Student: The target is a bacterial plasmid stabilization protein, and the binder is a nanobody.
Target sequence: MNYAFHPEALQEYLDGVSWYAHISPRVAEAFILDAEGAIERILTHPRAWPVLEDDVRRCLLKRFPFAIYYCIEDAAITLYAVMHTSRRPGYWRSRTE
Starting binder sequence: EVQLVESGGGLVQAGESLRLSCAASGSSIRILMMGWYRQPPGKQREGVAAITSGGSKAYAESVKGRFAISKANAKNTVYLQMNSLRPEDTAVYYCKVITSRGDYWGQGTQVTVSS

Structure prediction before any mutation:
């Protein structure tokens, strides 16, 4: 199944990598692997997580306090946010427009 | 200190292609991720594409299928092949490199796509 990031979600992913790289390169590598694993789970089982609103679904990372918000459109998946779980949900709603 | 130099920008017509390159020079530093951002006129900078040290690639939806990111590890260089260019792709393109010591940005290269 094909996928892409909303541009702001890609920026959030890169910002997360940068933040953990400042702590240590090993932590940043673990974050990258955790995010890649979450994306793989989404691509493999895109309907495994319930719809939250407006066809948006959420997959939590396993080791890091982040969630990936996504939609399924036809045969493609768009990742709308790579969000730290302490943030208020819903800030990404305009991205689905 | 790491220095980034972008090249390959310019003025092209819609439907044409460009290849951007970004060469990182400086002391031996662990590079975790390399990528491209762009800033369209009057808009905020946005992510375009990224490639991890392990070779995994990420793309913004607006460029997926048209742009291809790649890297040459021996040269610490990342490339962005931009095909089927549109006027909406007009922007200053910035290379970014995420390292264990911080983030580094290139100077930016102008890409202008005329209709």
């Amino acid at each position: 199944m094909n996928y892409a990031f909303h541009p702001e979600a890609l920026q959030e992913y890169l910002d997360g990598v940068s933040w953990y790289a400042h702590i240590s390169p090993r932590v940043a590598e673990a974050f990258i692997l955790d995010a890649e694993g979450a994306i793989e789970r989404i691509l493999t089982h895109p309907r495994a997580w319930p719809v939250l609103e407006d066809d948006v679904r959420r997959c939590l990372l396993k080791r890091f306090p982040f969630a990936i918000y996504y939609c399924i459109e036809d045969a493609a998946i768009t990742l709308y946010a790579v969000m730290h779980t302490s943030r208020r949900p819903g800030y990404w709603r305009s991205r689905t427009e | 200190e790491v220095q980034l130099v972008e090249s390959g920008g310019g003025l092209v017509q819609a439907g044409e292609s460009l290849r951007l390159s970004c060469a990182a020079s400086g002391s031996s530093i662990r590079i975790l991720m390399m990528g491209w951002y762009r800033q369209p006129p009057g808009k905020q900078r946005e992510g375009v594409a990224a490639i991890t040290s392990g070779g995994s690639k990420a793309y913004a939806e607006s460029v997926k299928g048209r742009f291809a990111i790649s890297k040459a590890n021996a040269k610490n260089t990342v490339y962005l092949q931009m095909n089927s260019l549109r006027p909406e792709d007009t922007a200053v393109y910035y290379c970014k490199v995420i390292t264990s010591r911080g983030d580094y940005w290139g100077q930016g290269t102008q890409v202008t796509v005329s209709s």
Where on the target does the binder sit?

Tutor: Mostly on a run of helical residues, with L10, L14, V17, A21 and I32 giving it a greasy surface, P25 near one end, and E29 and E36 adding negative charge. Beside it lies a strand edge, Y3 to F5. CDR1 covers P25, E29 and the middle of the helical face, CDR2 spans E36, I32 and F5, and CDR3 reaches V17 and S18. Framework residues help too: the binder's Y37 packs on Q11 and L14, and its K64 bonds to the backbone of Y3. Binder numbering simply runs along the chain shown. Nothing here has been measured in a lab: the structures are modelled, and each effect is called from how well a structure prediction model rates the interface. Each trial is compared with the incumbent, the best design so far, which at first is the starting binder.

Student: Then trial 1 pairs S56V in CDR2 with I98V in CDR3. Is that bad news for predicted binding?

Tutor: Yes, it's predicted to be bad news, and the incumbent stays. S56 hydrogen-bonds to the target's E36; V56 only rests against it, since valine's side chain cannot hydrogen-bond. I98 packs on V17 and S18, while the smaller V98 makes only marginal contact there and with A21. Both changes plausibly hurt, but the trial cannot separate them.

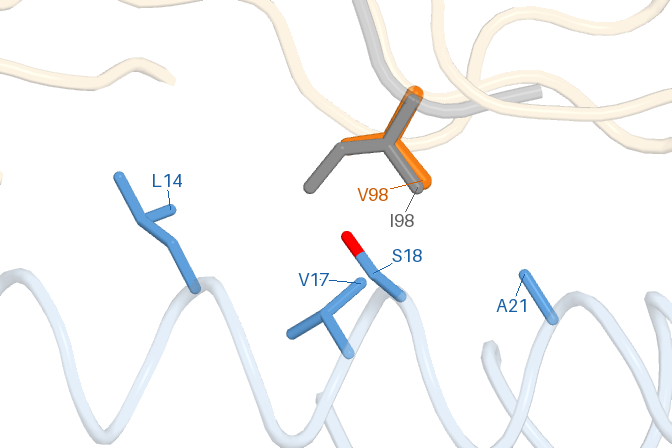
Close-up of I98V, with the old side chain in gray, the new one in orange and the target's L14, V17, S18 and A21 in blue. Here and below, any dashes link polar atoms that lie close in one sampled model; the text goes by what most predictions agree on, which may be fewer bonds.

Student: Trial 2 takes Y59F in CDR2 with S100D in CDR3. Is predicted binding gained or reduced?

Tutor: Neither; it's predicted to be about the same, so the incumbent stays. Residue 59 pairs with the target's F5 backbone to backbone, and F59 keeps that bond, which doesn't depend on the side chain's hydroxyl. D100 still packs on P25, as S100 does.

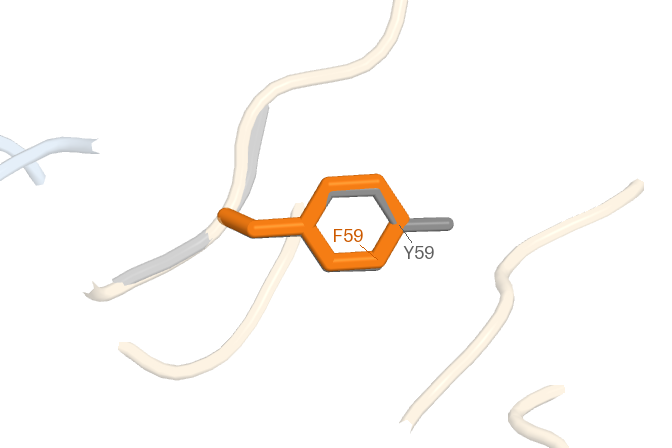
Close-up of Y59F, where no target residue is close enough to be drawn.

Student: What happens to predicted affinity in trial 3, when L32F in CDR1 and D103N in CDR3 are introduced together?

Tutor: Predicted affinity falls, and neither mutation is kept. Yet the contacts look no poorer. F32 packs on P25 and E29, just as L32 does. D103 hydrogen-bonds to S18; N103 bonds to the backbone of S18 instead and adds a bond to H22. The contacts don't explain the drop, nor which mutation causes it.

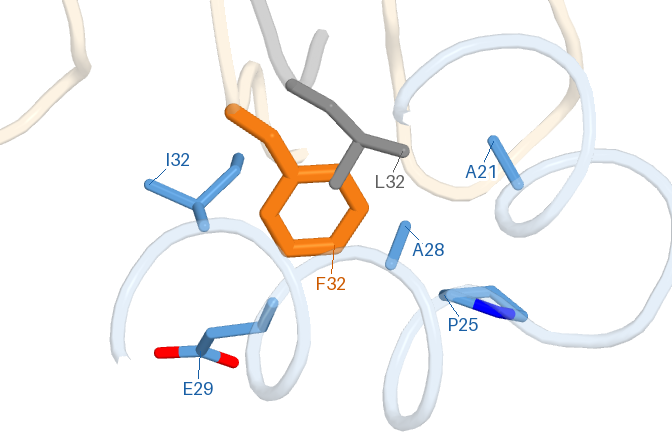
Close-up of L32F, with the target's A21, P25, A28, E29 and I32.

Student: Could R30M in CDR1, the only mutation of trial 4, cost the binder some of its predicted grip?

Tutor: No, the predicted grip stays about as before, and the incumbent keeps R30. The arginine forms a salt bridge with the target's E29. Methionine has no charge to do that, but it packs on P25. The salt bridge therefore seems to add little on balance.

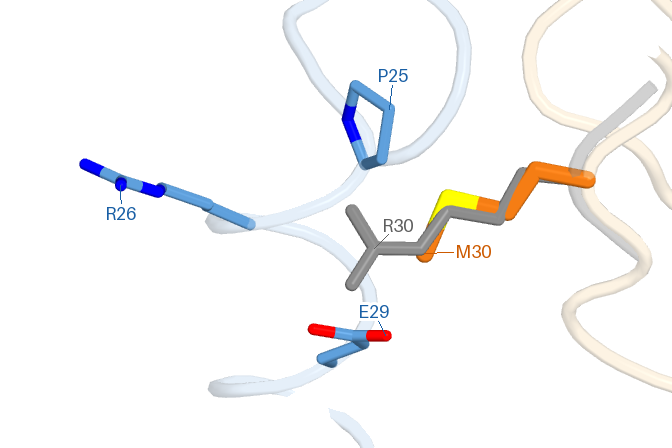
Close-up of R30M, with the target's P25, R26 and E29.

Student: Trial 5 is L32R, also in CDR1. Is it bad news for predicted binding?

Tutor: Yes, very bad news: the prediction is far worse, and L32 stays. Leucine packs on P25 and E29. With R32, the model no longer settles on a believable way for the two proteins to dock, so there are no new contacts to compare. A likely reason is that a long, charged side chain is a poor stand-in for a greasy one at this spot.

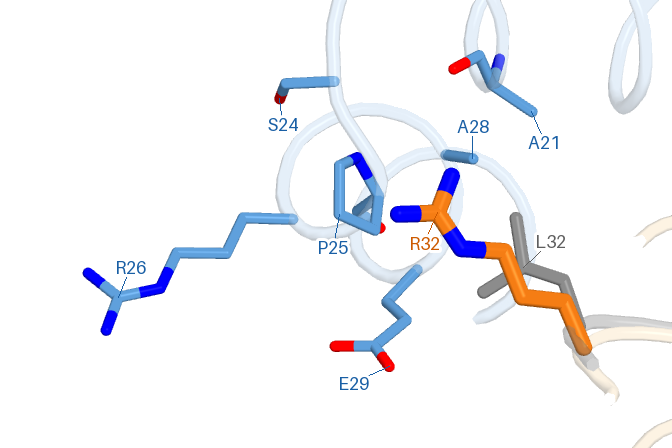
Close-up of L32R, laid onto the incumbent's pose, with the target's A21, S24, P25, R26, A28 and E29.

Student: Trial 6 changes two CDR2 neighbors, A58G and Y59R. Is predicted binding gained or reduced?

Tutor: Reduced, by prediction, so both are dropped. A58 packs on the target's F5, and G58, with no side chain, hardly meets it. R59 keeps the backbone pairing with F5. Nearby, K64 loses its bond to the backbone of Y3, although the backbone of K57 gains one to Y3 and S56 now packs on E36. Lost greasy contact at 58 may contribute, but R59 could be at fault too.

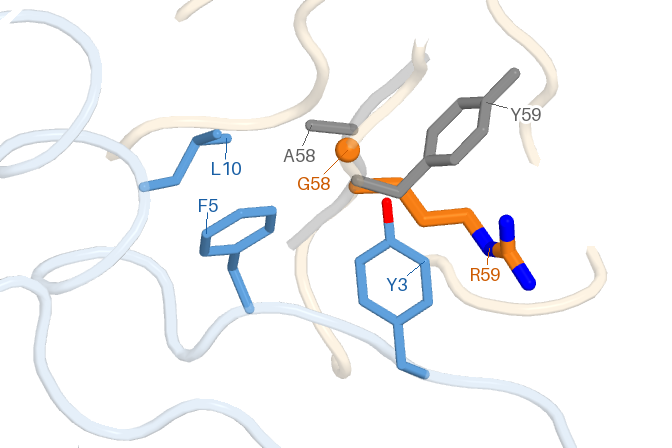
Close-up of A58G and Y59R, with the target's Y3, F5 and L10.

Student: What happens to predicted affinity in trial 7, with I98L in CDR3 on its own?

Tutor: It falls, according to the prediction, and I98 stays. Both side chains pack on V17 and S18, so the list of contacts doesn't show the loss. Isoleucine and leucine are equally greasy and differ only in where they branch, so shape probably matters here.

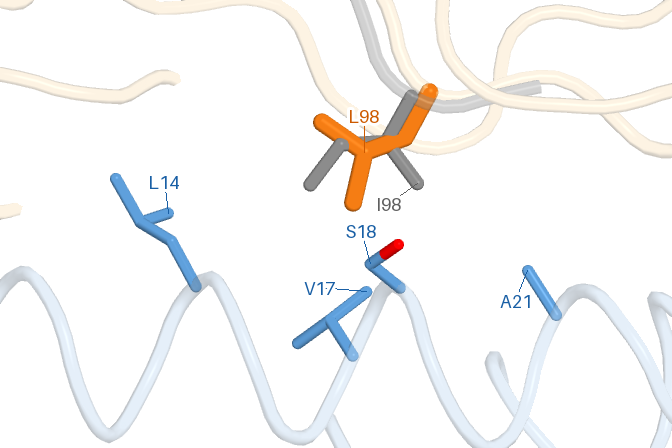
Close-up of I98L, with the target's L14, V17, S18 and A21.

Student: Could S100T, trial 8's CDR3 mutation, loosen the predicted grip?

Tutor: No, it's predicted to hold about as before, and the incumbent is unchanged. T100 packs on P25 just as S100 does. Threonine is only slightly larger and keeps the hydroxyl, so a small effect is unsurprising.

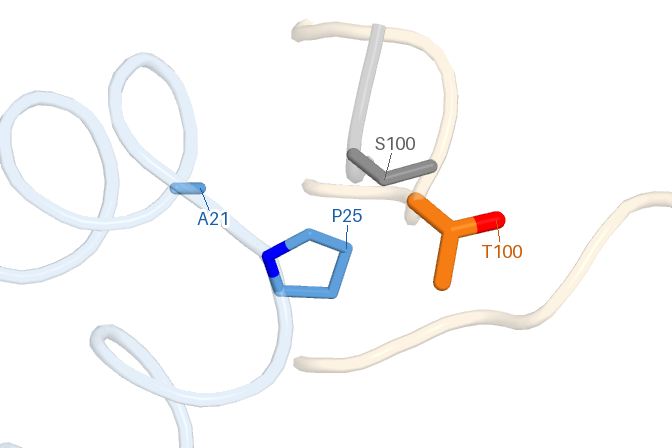
Close-up of S100T, with the target's A21 and P25.

Student: Back to CDR1 for trial 9, R30T. Is this one bad news for predicted binding?

Tutor: No, neither good nor bad: the prediction is about level, and R30 stays. Threonine gives up the salt bridge with E29 and only grazes P25. R30M at least had packing to offer in exchange, but T30 has almost nothing, which strengthens the inference that this salt bridge matters little.

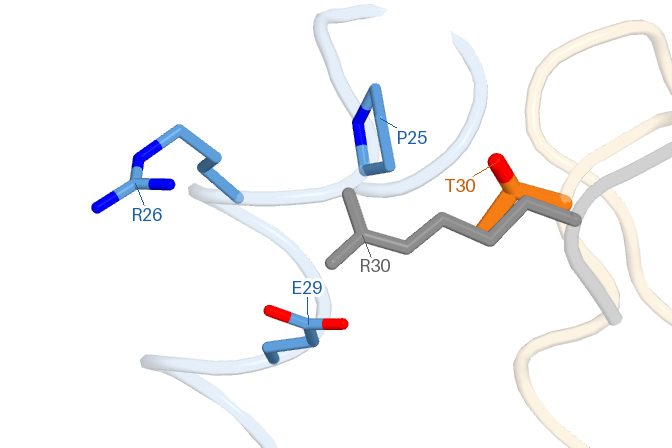
Close-up of R30T, with the target's P25, R26 and E29.

Student: Trial 10 joins M33W in CDR1 to I98L in CDR3. Is predicted binding gained or reduced?

Tutor: Reduced, and by a wide margin in the prediction, so the incumbent stands. M33 packs on Y13, L14, V17 and I32. The bulkier W33 keeps only L14 and V17. L98 packs on V17 and S18 and adds A21. I98L alone is already predicted to be worse, though not by this much, so M33W probably adds harm; tryptophan may simply be too big here.

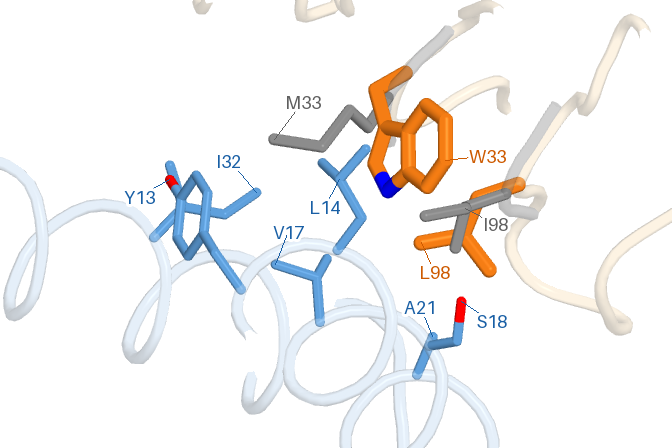
Close-up of M33W and I98L, with the target's Y13, L14, V17, S18, A21 and I32.

Student: What happens to predicted affinity in trial 11, which combines Y59W in CDR2 with T99Y in CDR3?

Tutor: Predicted affinity falls, and neither is carried forward. W59 keeps the backbone pairing with F5, and Y99 brushes A21 as lightly as T99 does. The changes lie nearby: K64 stops packing on A4, and the binder's E61 comes close to the target's E73. Two negative charges repel, which may be part of the cost, but the trial doesn't show which mutation is responsible.

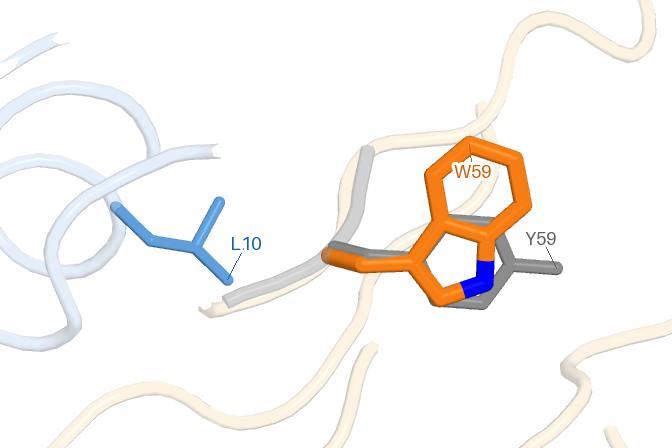
Close-up of Y59W, with the target's L10.

Student: Could trial 12, M33V in CDR1 plus T99S in CDR3, cost the binder some predicted grip?

Tutor: No, the grip is predicted to tighten, and this pair becomes the new incumbent. Oddly, the contacts thin out. M33 packs on Y13, L14, V17 and I32, while the shorter V33 only skims the last three. S99 touches A21 as faintly as T99 did. The contacts don't explain the gain, and the two mutations can't be told apart.

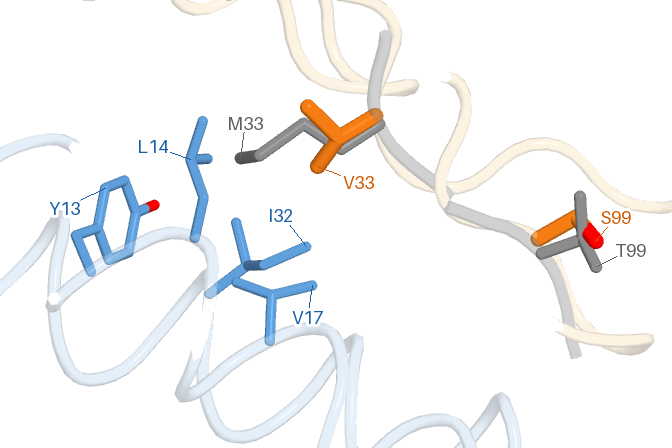
Close-up of M33V and T99S, with the target's Y13, L14, V17 and I32.

Student: With V33 and S99 in place, trial 13 adds S56R in CDR2 and D103Y in CDR3. Is that bad news for predicted binding?

Tutor: Yes, decidedly: the prediction is far worse, and both are rejected. R56 swaps the hydrogen bond to E36 for packing there and a salt bridge with E40. Y103 loses the hydrogen bond to S18 but packs on S18 and H22. Meanwhile R30 and L32 both come away from P25. The new salt bridge evidently doesn't compensate, though blame can't be divided between the two.

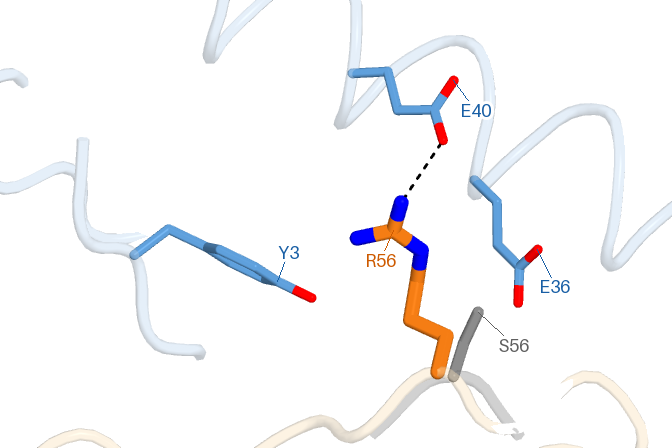
Close-up of S56R, with the target's Y3, E36 and E40.

Student: Trial 14 is S99R in CDR3. Is predicted binding gained or reduced?

Tutor: Reduced, on the model's reckoning, so S99 stays. Both serine and arginine have only slight contact with A21, so the contacts don't explain the loss.

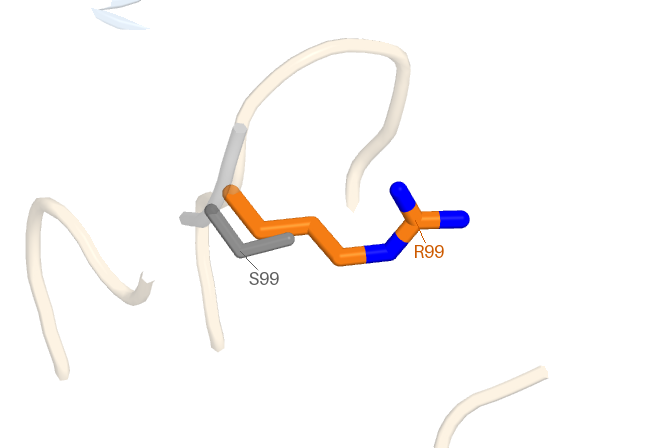
Close-up of S99R, where no target residue is close enough to be drawn.

Student: What happens to predicted affinity when trial 15 introduces S56P into CDR2?

Tutor: It's predicted to fall, and S56 is retained. P56 packs on E36 but can't replace the side chain's hydrogen bond. T52 picks up a bond to E36, while L32 loses its packing on P25. Proline stiffens the backbone, which may disturb the loop.

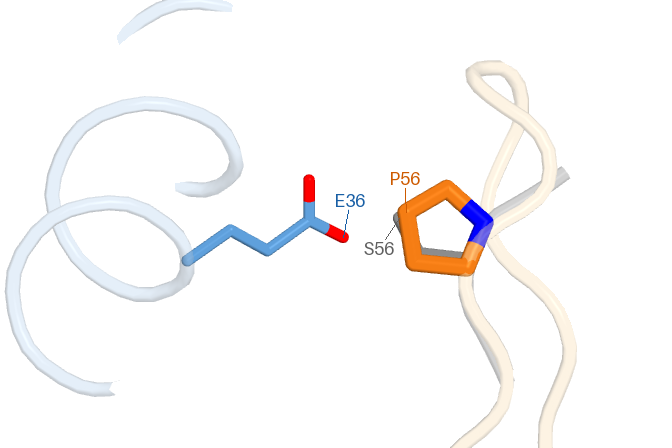
Close-up of S56P, with the target's E36.

Student: Could A58M, the CDR2 mutation in trial 16, weaken the predicted grip?

Tutor: No, the predicted grip tightens, and M58 joins V33 and S99 in the new incumbent. A58 packs on F5 alone. M58 packs on F5, L10 and Y13. As a single mutation it earns the credit itself, and the likely reason is that a longer, greasy side chain covers more of a greasy patch.

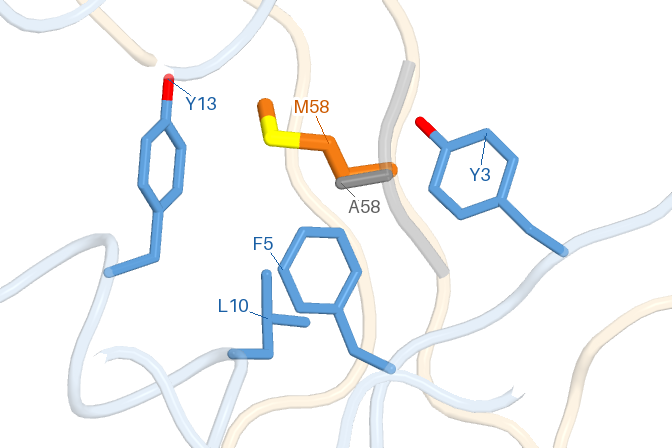
Close-up of A58M, with the target's Y3, F5, L10 and Y13.

Student: Trial 17 returns to CDR2 with S56T. Is it bad news for predicted binding?

Tutor: No, neither good nor bad; the prediction barely moves, and S56 stays. T56 keeps the hydrogen bond to E36 and packs on it as well, while L32 loses contact with A21. Threonine's hydroxyl lets it do serine's job.

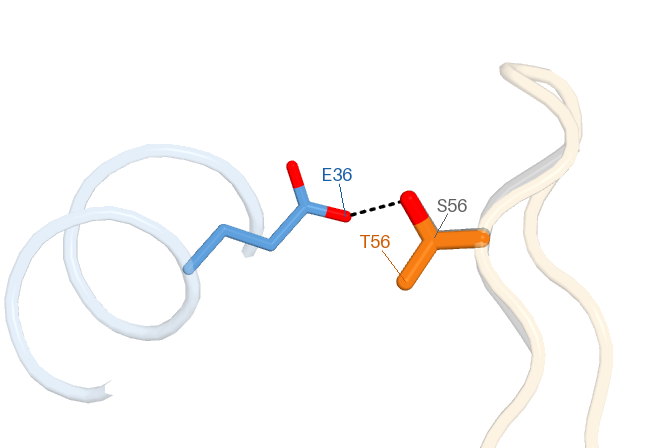
Close-up of S56T, with the target's E36.

Student: Trial 18 tries S56K at the same place. Is predicted binding gained or reduced?

Tutor: Neither; it's predicted to be about unchanged, and the incumbent remains. K56 packs on E36 without the hydrogen bond, and R30 loses its packing on P25. So that hydrogen bond doesn't look essential; lysine's positive charge near E36 may make up for it.

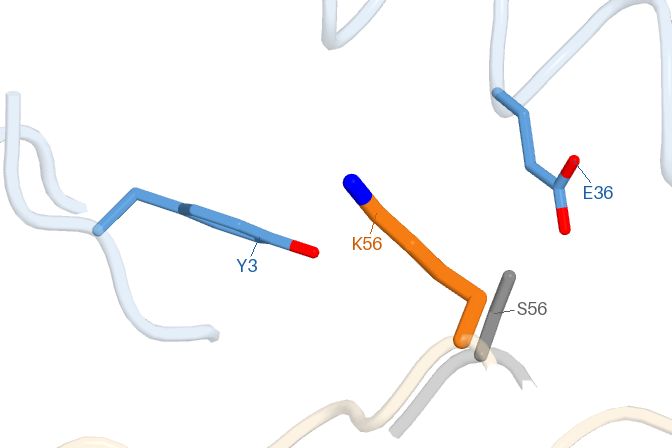
Close-up of S56K, with the target's Y3 and E36.

Student: What happens to predicted affinity in trial 19, with L32I in CDR1 and S53Y in CDR2?

Tutor: Predicted affinity rises, and both mutations are carried forward. L32 packs on A21, P25 and E29, whereas I32 keeps only P25. S53 has no lasting contact with the target, but Y53 packs on E29 and I32. The large aromatic ring probably helps by covering surface that serine leaves bare, though the trial doesn't isolate it from L32I.

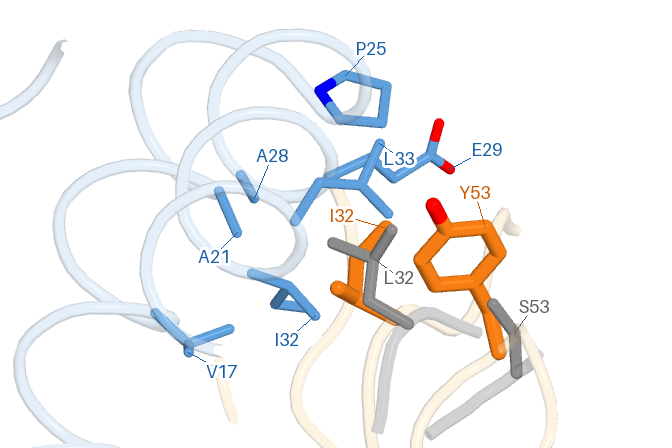
Close-up of L32I and S53Y, with the target's V17, A21, P25, A28, E29, I32 and L33.

Student: Which design is best overall, then?

Tutor: That last incumbent, carrying L32I, M33V, S53Y, A58M and T99S. It is predicted to be far better than the start, with a confidently modelled interface, but whether it really binds is unknown.
Final binder sequence: EVQLVESGGGLVQAGESLRLSCAASGSSIRIIVMGWYRQPPGKQREGVAAITYGGSKMYAESVKGRFAISKANAKNTVYLQMNSLRPEDTAVYYCKVISSRGDYWGQGTQVTVSS

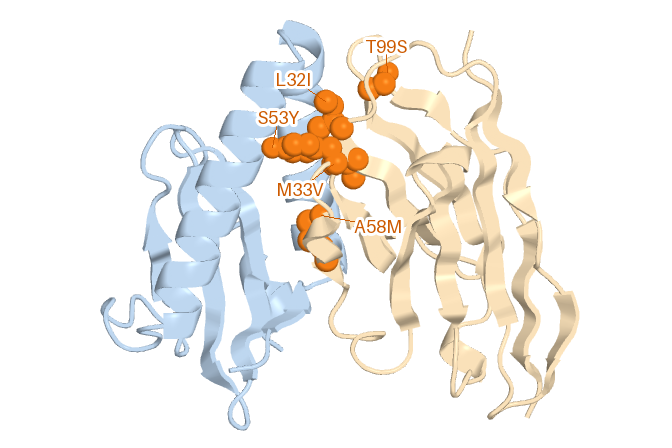
The whole final complex, with the target in pale blue, the binder in pale orange and the side chains that differ from the start as orange spheres.

Student: What does this target want from a binder?

Tutor: The predictions favor greasy side chains of the right shape over the helical face. The clearest case is position 58, where methionine reaches F5, L10 and Y13. At 98, keep isoleucine against V17 and S18, since leucine alone is predicted to be worse. At 32, stay greasy near P25 and avoid arginine; isoleucine is in the best design, but was only tried alongside S53Y. At 33, valine appears in a winning pair and tryptophan in a badly losing one, which hints that smaller is better. At 53, tyrosine over E29 and I32 looks promising, with the same doubt about its partner.

Polar positions are more mixed. At 56, facing E36, serine, threonine and lysine are predicted to be about equal, while proline is worse. At 103, aspartate's bond to S18 is worth keeping, as both replacements sit in losing pairs. At 99, small serine is the safe choice and arginine is not. Positions 30 and 100 tolerate the changes tried, so they offer little leverage. At 59, the backbone pairing with F5 survives every mutation; phenylalanine is tolerated in its pair, while arginine and tryptophan appear only in losing ones.

Above all, don't just count contacts: M33V with T99S is predicted to improve binding while touching less, and a new salt bridge doesn't rescue S56R with D103Y.